Mutations in a minibinder against an Arcobacteraceae oxidoreductase

The target is an oxidoreductase molybdopterin-binding domain-containing protein from Arcobacteraceae, possibly one domain of it.

Target sequence: MKKIFLVLIVSLSLFANENYKVSTQVEVSGLVLNKLKLNVEELEKLSYFKSGSTPVICMSGETKDNVESYEGVLLKDILDKAVVDITSKKDFNKIYIQVVASDGYDAIFSYNEVFNTKLGDNIIVFYKKNGEYLKDYQGKIALISIDDIRNGPRHIKWLEKIVVGKI

Starting binder sequence: SDREEMNRLLKYMAKESGFSEEEVYKAFYNFMQALKKRGATLDEAMDLMEHHAHKAAREAGTPYGKDGEMAERFFYLLYKLNQ

Co-folded model of the target and the binder:
Amino acid sequence: MKKIFLVLIVSLSLFANENYKVSTQVEVSGLVLNKLKLNVEELEKLSYFKSGSTPVICMSGETKDNVESYEGVLLKDILDKAVVDITSKKDFNKIYIQVVASDGYDAIFSYNEVFNTKLGDNIIVFYKKNGEYLKDYQGKIALISIDDIRNGPRHIKWLEKIVVGKI
Amino acid sequence: SDREEMNRLLKYMAKESGFSEEEVYKAFYNFMQALKKRGATLDEAMDLMEHHAHKAAREAGTPYGKDGEMAERFFYLLYKLNQ
Repeated sequence: MKKIFLVLIVSLSLFANENYKVSTQVEVSGLVLNKLKLNVEELEKLSYFKSGSTPVICMSGETKDNVESYEGVLLKDILDKAVVDITSKKDFNKIYIQVVASDGYDAIFSYNEVFNTKLGDNIIVFYKKNGEYLKDYQGKIALISIDDIRNGPRHIKWLEKIVVGKI
Repeated sequence: SDREEMNRLLKYMAKESGFSEEEVYKAFYNFMQALKKRGATLDEAMDLMEHHAHKAAREAGTPYGKDGEMAERFFYLLYKLNQ
């Protein structure tokens, strides 16, 4: 008996009946000096990042078409606008950035992943994929860490919140 | 064949979930049809399938693992055979 299949089957049925919440803006909060609320228009004004072609491989190992581009704003640029509240070197080692979908699915990045590793160069809050704005069922705004070895787990659809916290 | 693999995966998921094969099939099929009705591509549909599988593993308190991969594989085959 495996609970994953029970939960999955219920989850798919709820989505099929349009029981989901579309996110239209991202709220940046927590340990920041400037809280932000960013819809697509405001993200477009903040900065611009366009990824290169990204190979996409299904979990089964079969190749899908490449994603030609993601367009949006780097997470580091959003955090630069919010100004993460750093008090010491030891403190930033314990700072995390929680990214939350409107359905509650979430992930974290460490401050160091964003600002002190190469991963941070390709953690993108995007509103366009392959030149087209995201559709409602994808969320208007999403996030992906392109260079994760498996980038599905930290691919956040319907991005609603970015919360800076500290262990 | 793809249909034989799909049928084996369906039987396994039904057995392990406690739902009938018909109930499991309908859940995936209705999910697929809802996405097709909105104009979703295969890539977009698989992204959403992956999201729901990860969320399900998290809520169940179990690893995504082989079971998550099997759910994605079943949906891929279902989508492919209904293009």

All structures and binding outcomes here come from computation rather than measurement.

The first variant, with methionine in place of binder Ala40, is predicted to associate with the target less readily than the starting design. Both side chains reach the target's Tyr137 from a loop, so the added length finds no new partner. Nearby, binder Leu35 loses target Tyr137 and binder Ala34 loses target Ala16, which suggests crowding. The starting design stays.

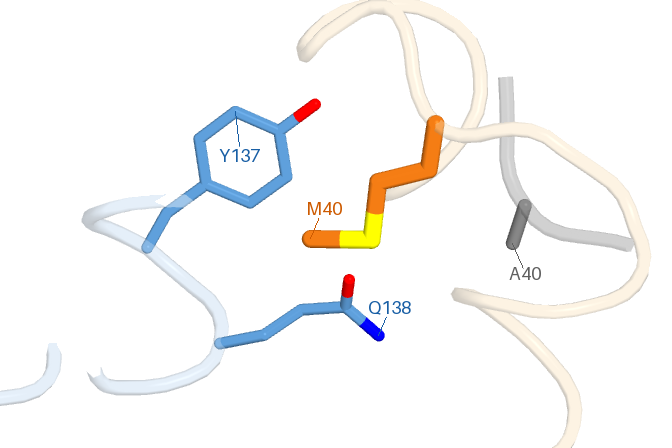
Methionine in place of Ala40 near target Tyr137 and Gln138, with the old side chain gray, the new one orange and the target's residues blue. These views use one predicted model apiece and draw its polar contacts as dashes; the description keeps to bonds found in a majority of the models.

With valine in place of Asp47, glycine in place of Leu48 and aspartate in place of Glu72, the binder is expected to engage the target less strongly. In helix 3, valine still touches the target's Lys157 but cannot keep the salt bridges to its Lys64 and Lys129, and glycine gives up the packing against its Tyr137 and Trp158. In helix 4, the shorter aspartate loses target Met59. Any of these losses could matter, and the variant is dropped.

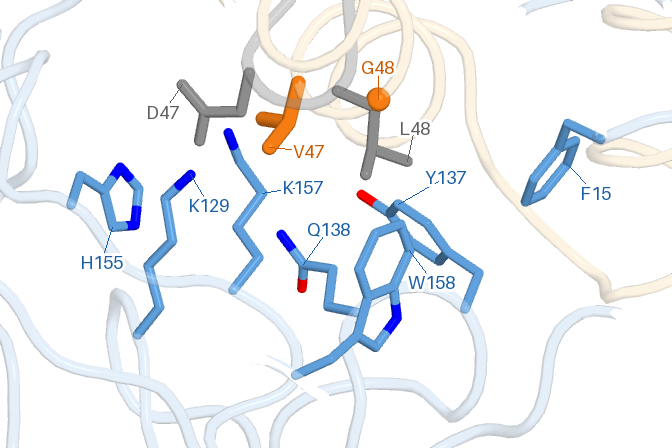
Valine in place of Asp47 and glycine in place of Leu48, near target Lys129, Tyr137, Lys157 and Trp158.

Leucine in place of Ser17, in helix 1, is probably a neutral change by prediction. Serine touches the target's Phe5, and leucine reaches its Leu6 as well. However, binder Phe19 loses target Ile9, so the added hydrophobic contact may simply replace another. Serine stays.

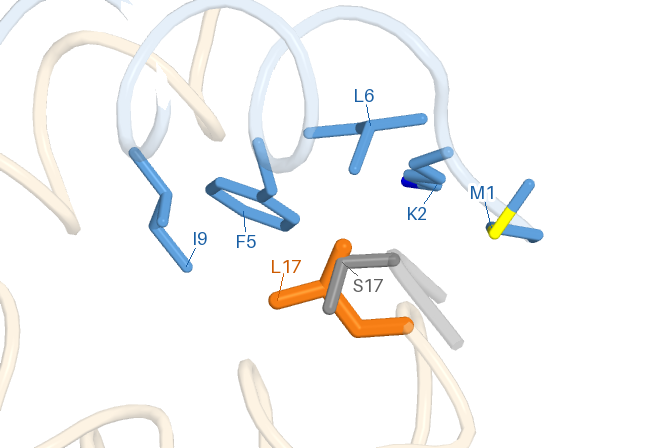
Leucine in place of Ser17, near target Phe5, Leu6 and Ile9.

With valine in place of Phe28, leucine in place of Glu50 and tryptophan in place of Ala56, predicted affinity moves sharply downward. The original side chains meet the target at Leu12, at Gly152, and at Val7 and Leu8, respectively. The variant cannot be placed reliably on the target, so its contacts offer no explanation. None of the mutations is kept.

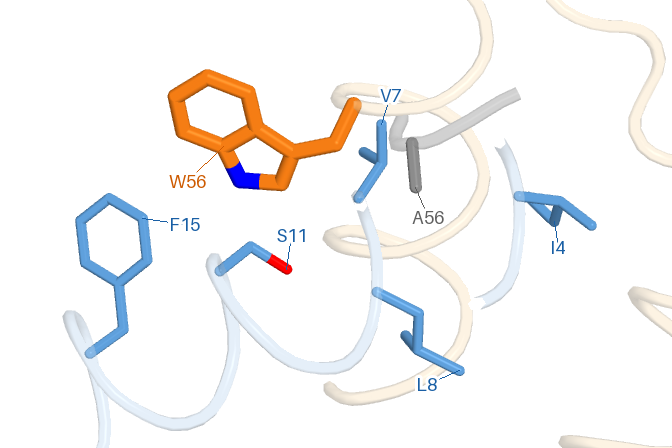
Tryptophan in place of Ala56, with target Ile4, Val7, Leu8, Ser11 and Phe15.

Carrying only tryptophan in place of Ala56, the binder is severely impaired in modelled binding relative to the starting design. Alanine, in helix 3, sits against Val7 and Leu8 of the target's N-terminal helix. Tryptophan also reaches target Ser11 and Leu12, but binder Leu35 loses target Phe15 and Tyr137. The large ring probably disturbs a close fit between helices, and it could by itself account for the previous result. Alanine stays.

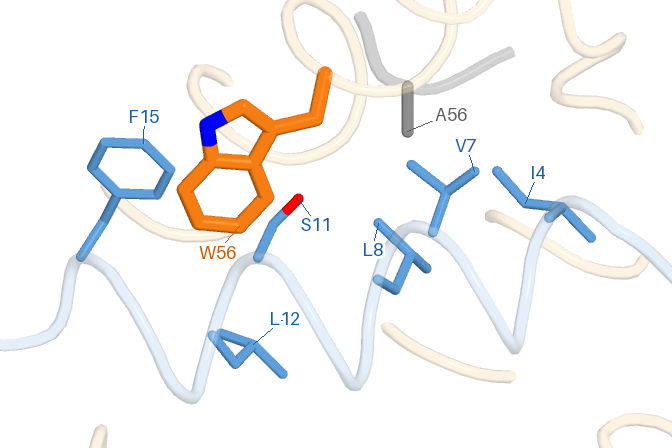
Tryptophan in place of Ala56, with target Val7, Leu8, Ser11 and Leu12.

Given valine in place of Glu44, glutamine in place of Asp47 and aspartate in place of Ala53, the binder is predicted to bind far more weakly. Valine touches target Tyr137 but loses the hydrogen bond to it and the salt bridge to target Lys135. Glutamine keeps none of aspartate's bonds to the target's lysines. Position 53 only grazes target Ile4 and Leu8 either way, though a charge near those hydrophobic residues may be costly. The effects cannot be separated, and all are discarded.

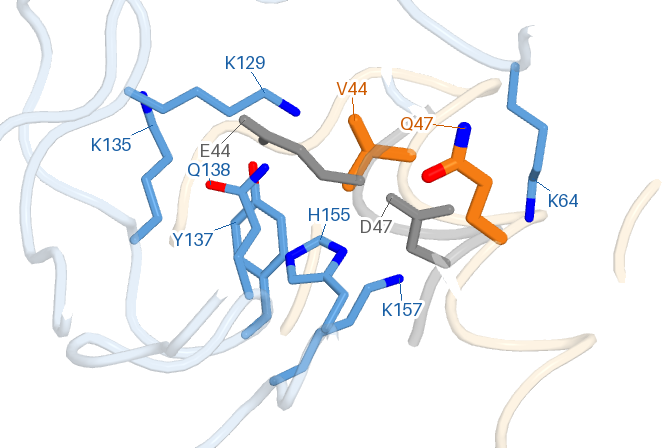
Glutamine in place of Asp47 and valine in place of Glu44, near target Lys64, Lys129, Lys135 and Tyr137.

The variant with phenylalanine in place of His52, in helix 3, is computed to associate more readily than the starting design. Histidine hydrogen-bonds to the target's Ser11 and lies against its Leu12 and Phe15. Phenylalanine gives up the bond, still touches those residues and adds target Trp158. This largely hydrophobic site seems to value a nonpolar ring above the hydrogen bond. The variant becomes the best design so far.

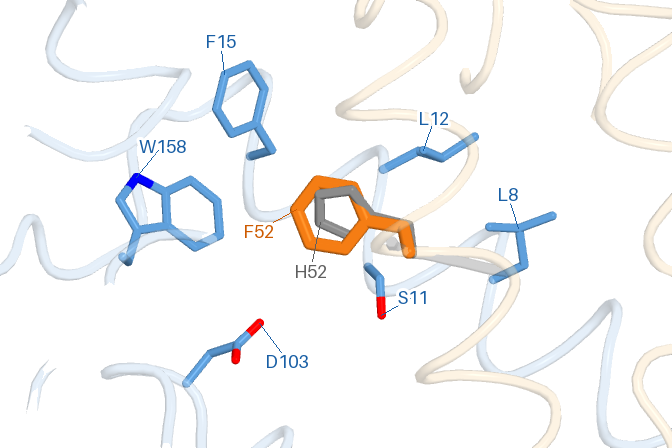
Phenylalanine in place of His52, among target Ser11, Leu12, Phe15 and Trp158.

With leucine in place of Phe31, tyrosine in place of Leu48 and tryptophan in place of Phe52, the binder is expected to engage the target much less strongly than the best design so far. Position 31, in helix 2, loses target Leu12. Tyrosine exchanges target Trp158 for Tyr137, and tryptophan loses target Phe15 and Trp158. The aromatic cluster appears sensitive to shape, although no single mutation can be blamed. The variant is set aside.

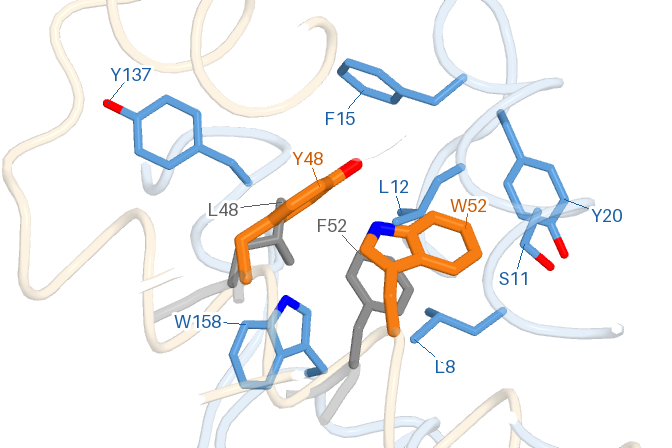
Tryptophan in place of Phe52 and tyrosine in place of Leu48, near target Leu12, Phe15, Tyr137 and Trp158.

Isoleucine in place of Phe28, valine in place of Leu35 and asparagine in place of Lys55 together give what is predicted to be a far worse binder. In helix 2, position 28 shifts from target Leu12 to Ile9, and the shorter valine keeps target Phe15 but loses Tyr137. Asparagine scarcely reaches the target's Asp103 and Tyr105, against which lysine rests. Reduced reach is a plausible shared cause, and none is retained.

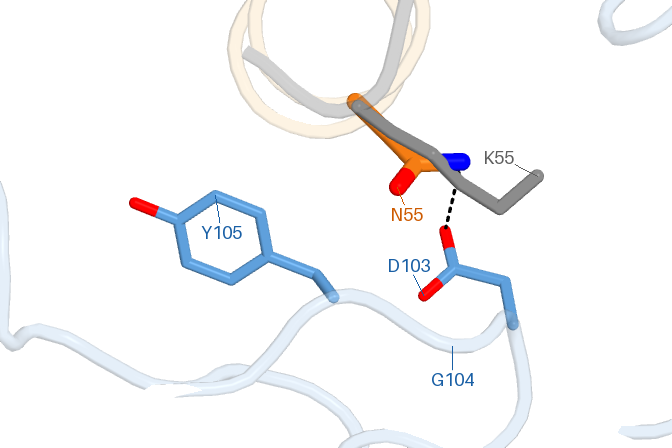
Asparagine in place of Lys55, beside target Asp103, Gly104 and Tyr105.

With glutamine in place of Arg58, in helix 3, computed affinity moves upward. Both residues lie against the target's Tyr105 and hydrogen-bond to the backbone of its Asp106, but a neutral hydrogen bond replaces the salt bridge to that aspartate. Binder Asp47 also gains a salt bridge to target Lys157, and binder Met49 gains target Leu8. An amide may cost less than a charge to withdraw from water here. Gln58 joins Phe52 in the best design so far.

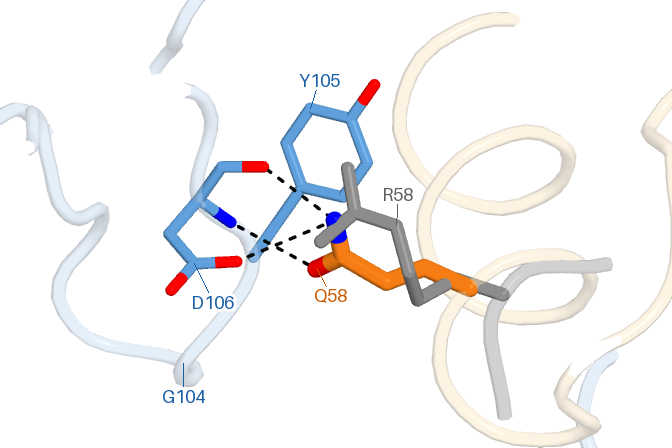
Glutamine in place of Arg58, beside target Gly104, Tyr105 and Asp106.

Carrying tyrosine in place of each of Leu48, Ala57 and Glu59, all in helix 3, the binder is impaired in predicted binding. Tyr48 gains a hydrogen bond to the backbone of target Tyr137 but leaves target Phe15. Tyr57 still touches target Ile4, which binder Ala60 now loses, and Tyr59 reaches target Lys3 as well as Val7. The new contacts do not explain the decline, though added bulk might. The variant is dropped.

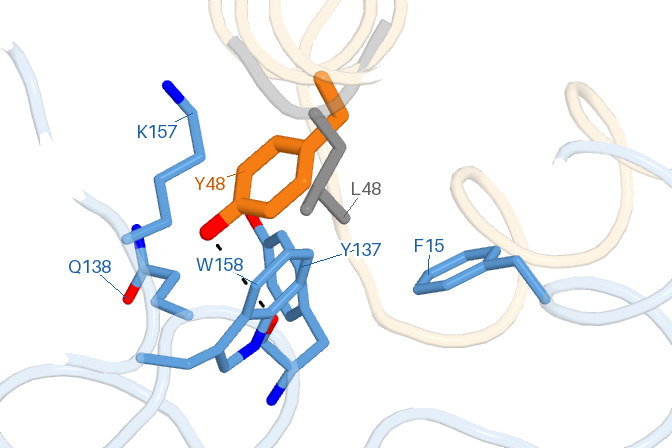
Tyrosine in place of Leu48, among target Phe15, Tyr137, Gln138, Lys157 and Trp158.

Given glutamine in place of Leu48, isoleucine in place of His54 and methionine in place of Asp67, the binder is modelled to bind more weakly. Polar glutamine leaves the target's Phe15, Tyr137 and Trp158 for its Lys157. Isoleucine keeps target Tyr105 and Pro153, while methionine, in helix 4, forfeits the salt bridge to target Lys2. Lost hydrophobic packing and lost charge pairing could both contribute, and nothing is carried forward.

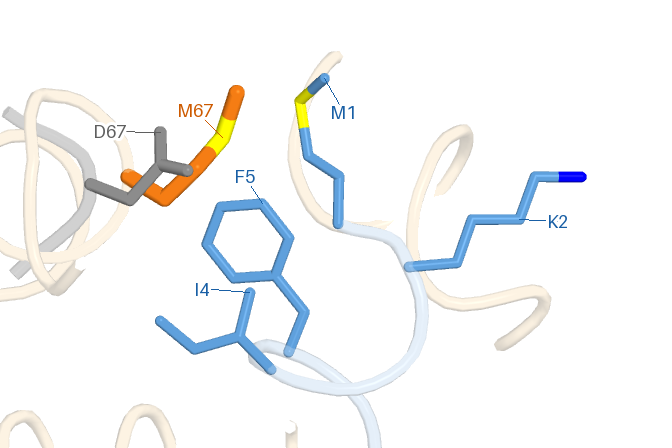
Methionine in place of Asp67, near target Lys2, Ile4 and Phe5.

Phenylalanine in place of Gly68, in helix 4, is computed to be a roughly neutral change. The ring settles against target Ile4, which glycine hardly reaches, but binder Ala56 and Ala57 lose that same residue. Packing seems to be redistributed with little net gain, so glycine stays.

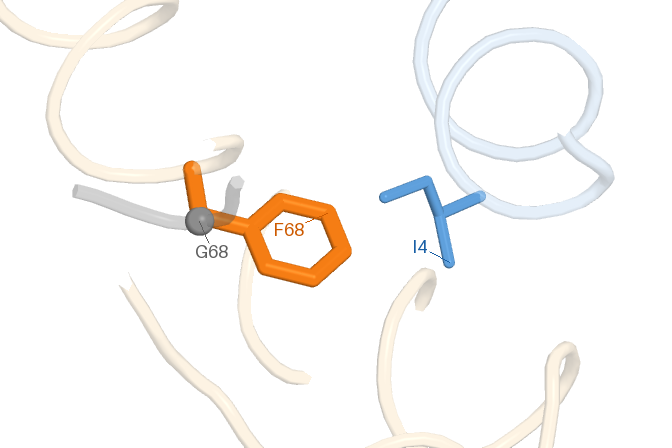
Phenylalanine in place of Gly68, beside target Ile4.

With lysine in place of Phe52, expected affinity moves downward. Lysine restores the hydrogen bond to the target's Ser11 and still touches its Leu12, Phe15 and Trp158. With the partners unchanged, the likely cost is a flexible, charged side chain in hydrophobic surroundings. As with histidine, bonding to the serine does not appear to make up for the polarity. Phenylalanine stays.

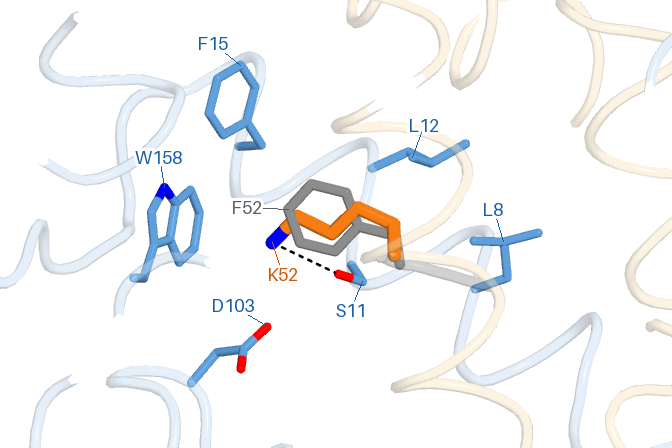
Lysine in place of Phe52, among target Ser11, Leu12, Phe15 and Trp158.

Carrying lysine in place of Gln58, the binder is greatly impaired in predicted binding. Lysine keeps the contact with the target's Tyr105 and the bond to its Asp106 backbone, and re-forms the salt bridge that arginine makes. Binder Met49 loses target Leu8. Both positive residues fare worse than glutamine, suggesting that this charge is unwelcome despite the nearby aspartate, though the contacts do not explain so large a drop. Glutamine stays.

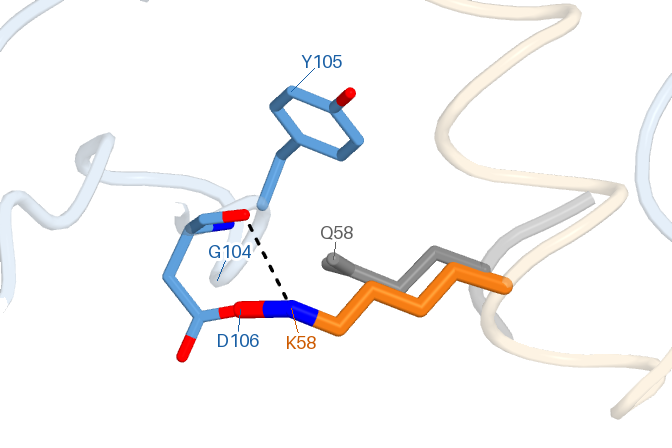
Lysine in place of Gln58, beside target Gly104, Tyr105 and Asp106.

The variant with phenylalanine in place of Met49, phenylalanine in place of His54 and glutamate in place of Thr62 is predicted to associate more readily than the best design so far. Phe49 keeps methionine's partners, target Leu8 and Leu12. Phe54 retains the target's Tyr105 and Pro153 and adds its Met59 and Gly152, a patch that plausibly suits a nonpolar ring. In the loop after helix 3, where threonine only brushes target Ile4, glutamate hydrogen-bonds to the backbone of target Lys3 and Ile4. The credit cannot be divided, and all three are carried forward.

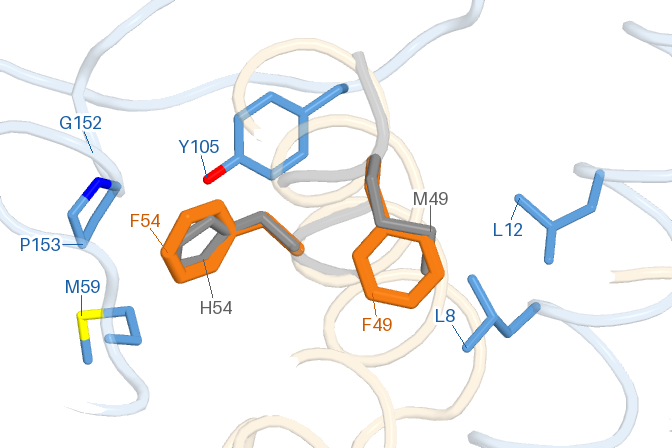
Phenylalanine in place of both His54 and Met49, near target Leu8, Leu12, Met59, Tyr105 and Pro153.

With glutamate in place of Asp43, in helix 3, the binder is expected to engage the target about as strongly as the best design so far. Aspartate touches the target's Lys64 and bonds to the backbone of its Asp65, close to that residue's like charge. Glutamate instead forms a salt bridge with target Lys129. Binder Glu44 gains a bridge to target Lys135, while binder Asp47 loses its bridge to target Lys64. The exchanges seem to cancel, and aspartate stays.

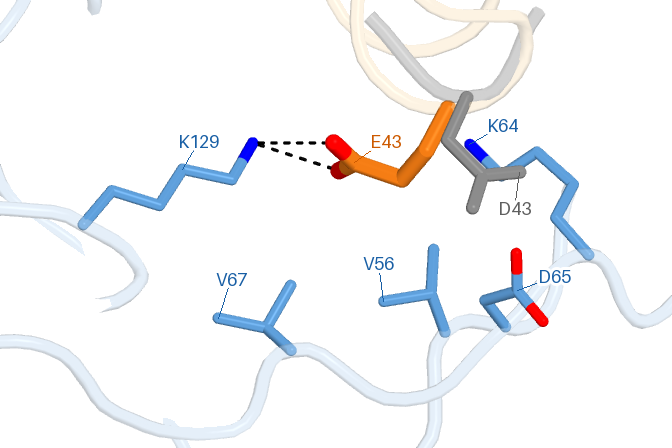
Glutamate in place of Asp43, near target Lys64, Asp65 and Lys129.

Given serine in place of Glu69, in helix 4, the binder is predicted to bind about as strongly as before. Glutamate rests against the target's Ser60, whereas serine only skims its Met59 and Ser60, so that contact probably contributes little. The mutation is not adopted.

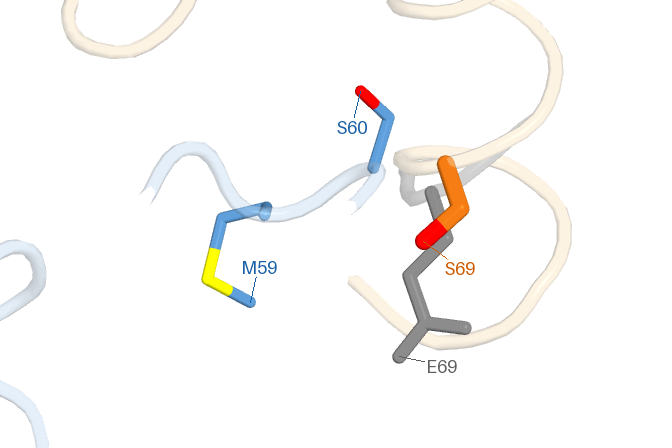
Serine in place of Glu69, beside target Met59 and Ser60.

The best design overall carries phenylalanine in place of Met49, His52 and His54, glutamine in place of Arg58 and glutamate in place of Thr62. It is predicted to bind far better than the starting design, and its interface is modelled with confidence.

Final binder sequence: SDREEMNRLLKYMAKESGFSEEEVYKAFYNFMQALKKRGATLDEAMDLFEHFAFKAAQEAGEPYGKDGEMAERFFYLLYKLNQ

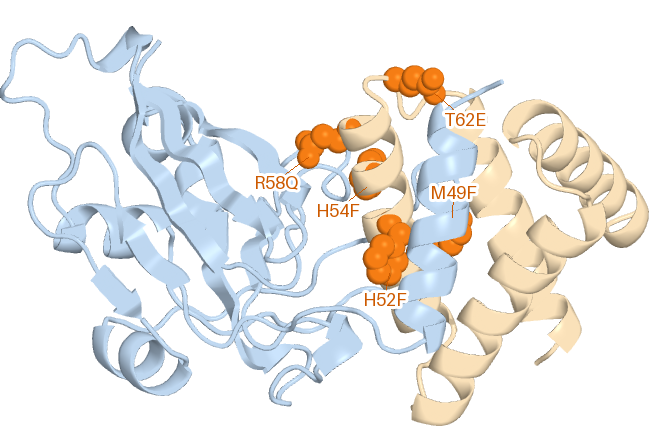
The whole final complex, with the target pale blue, the binder pale orange and the side chains that differ from the start as orange spheres.

The predictions favor a binder whose helix 3 spans the target's hydrophobic N-terminal helix and the neighboring surface around its Tyr105 and Trp158. The clearest preferences, each isolated by single mutations, are phenylalanine at binder position 52, against target Leu12, Phe15 and Trp158, and neutral glutamine at 58, hydrogen-bonded to target Asp106. Phenylalanines at 49 and 54 and a backbone-binding glutamate at 62 are favored as a set. Less directly, combined variants support keeping the binder's hydrophobic Phe28, Phe31, Leu35 and Leu48, and its acidic Glu44, Asp47 and Asp67 near the target's lysines.

The predictions favor alanine over tryptophan at binder position 56 and over methionine at 40, and they disfavor positive charge at 52 and 58. The substitutions tried at 17, 43, 68 and 69 change little. An extra contact or salt bridge is no guarantee of better predicted binding on this target, where a side chain's size and polarity also need to suit its site.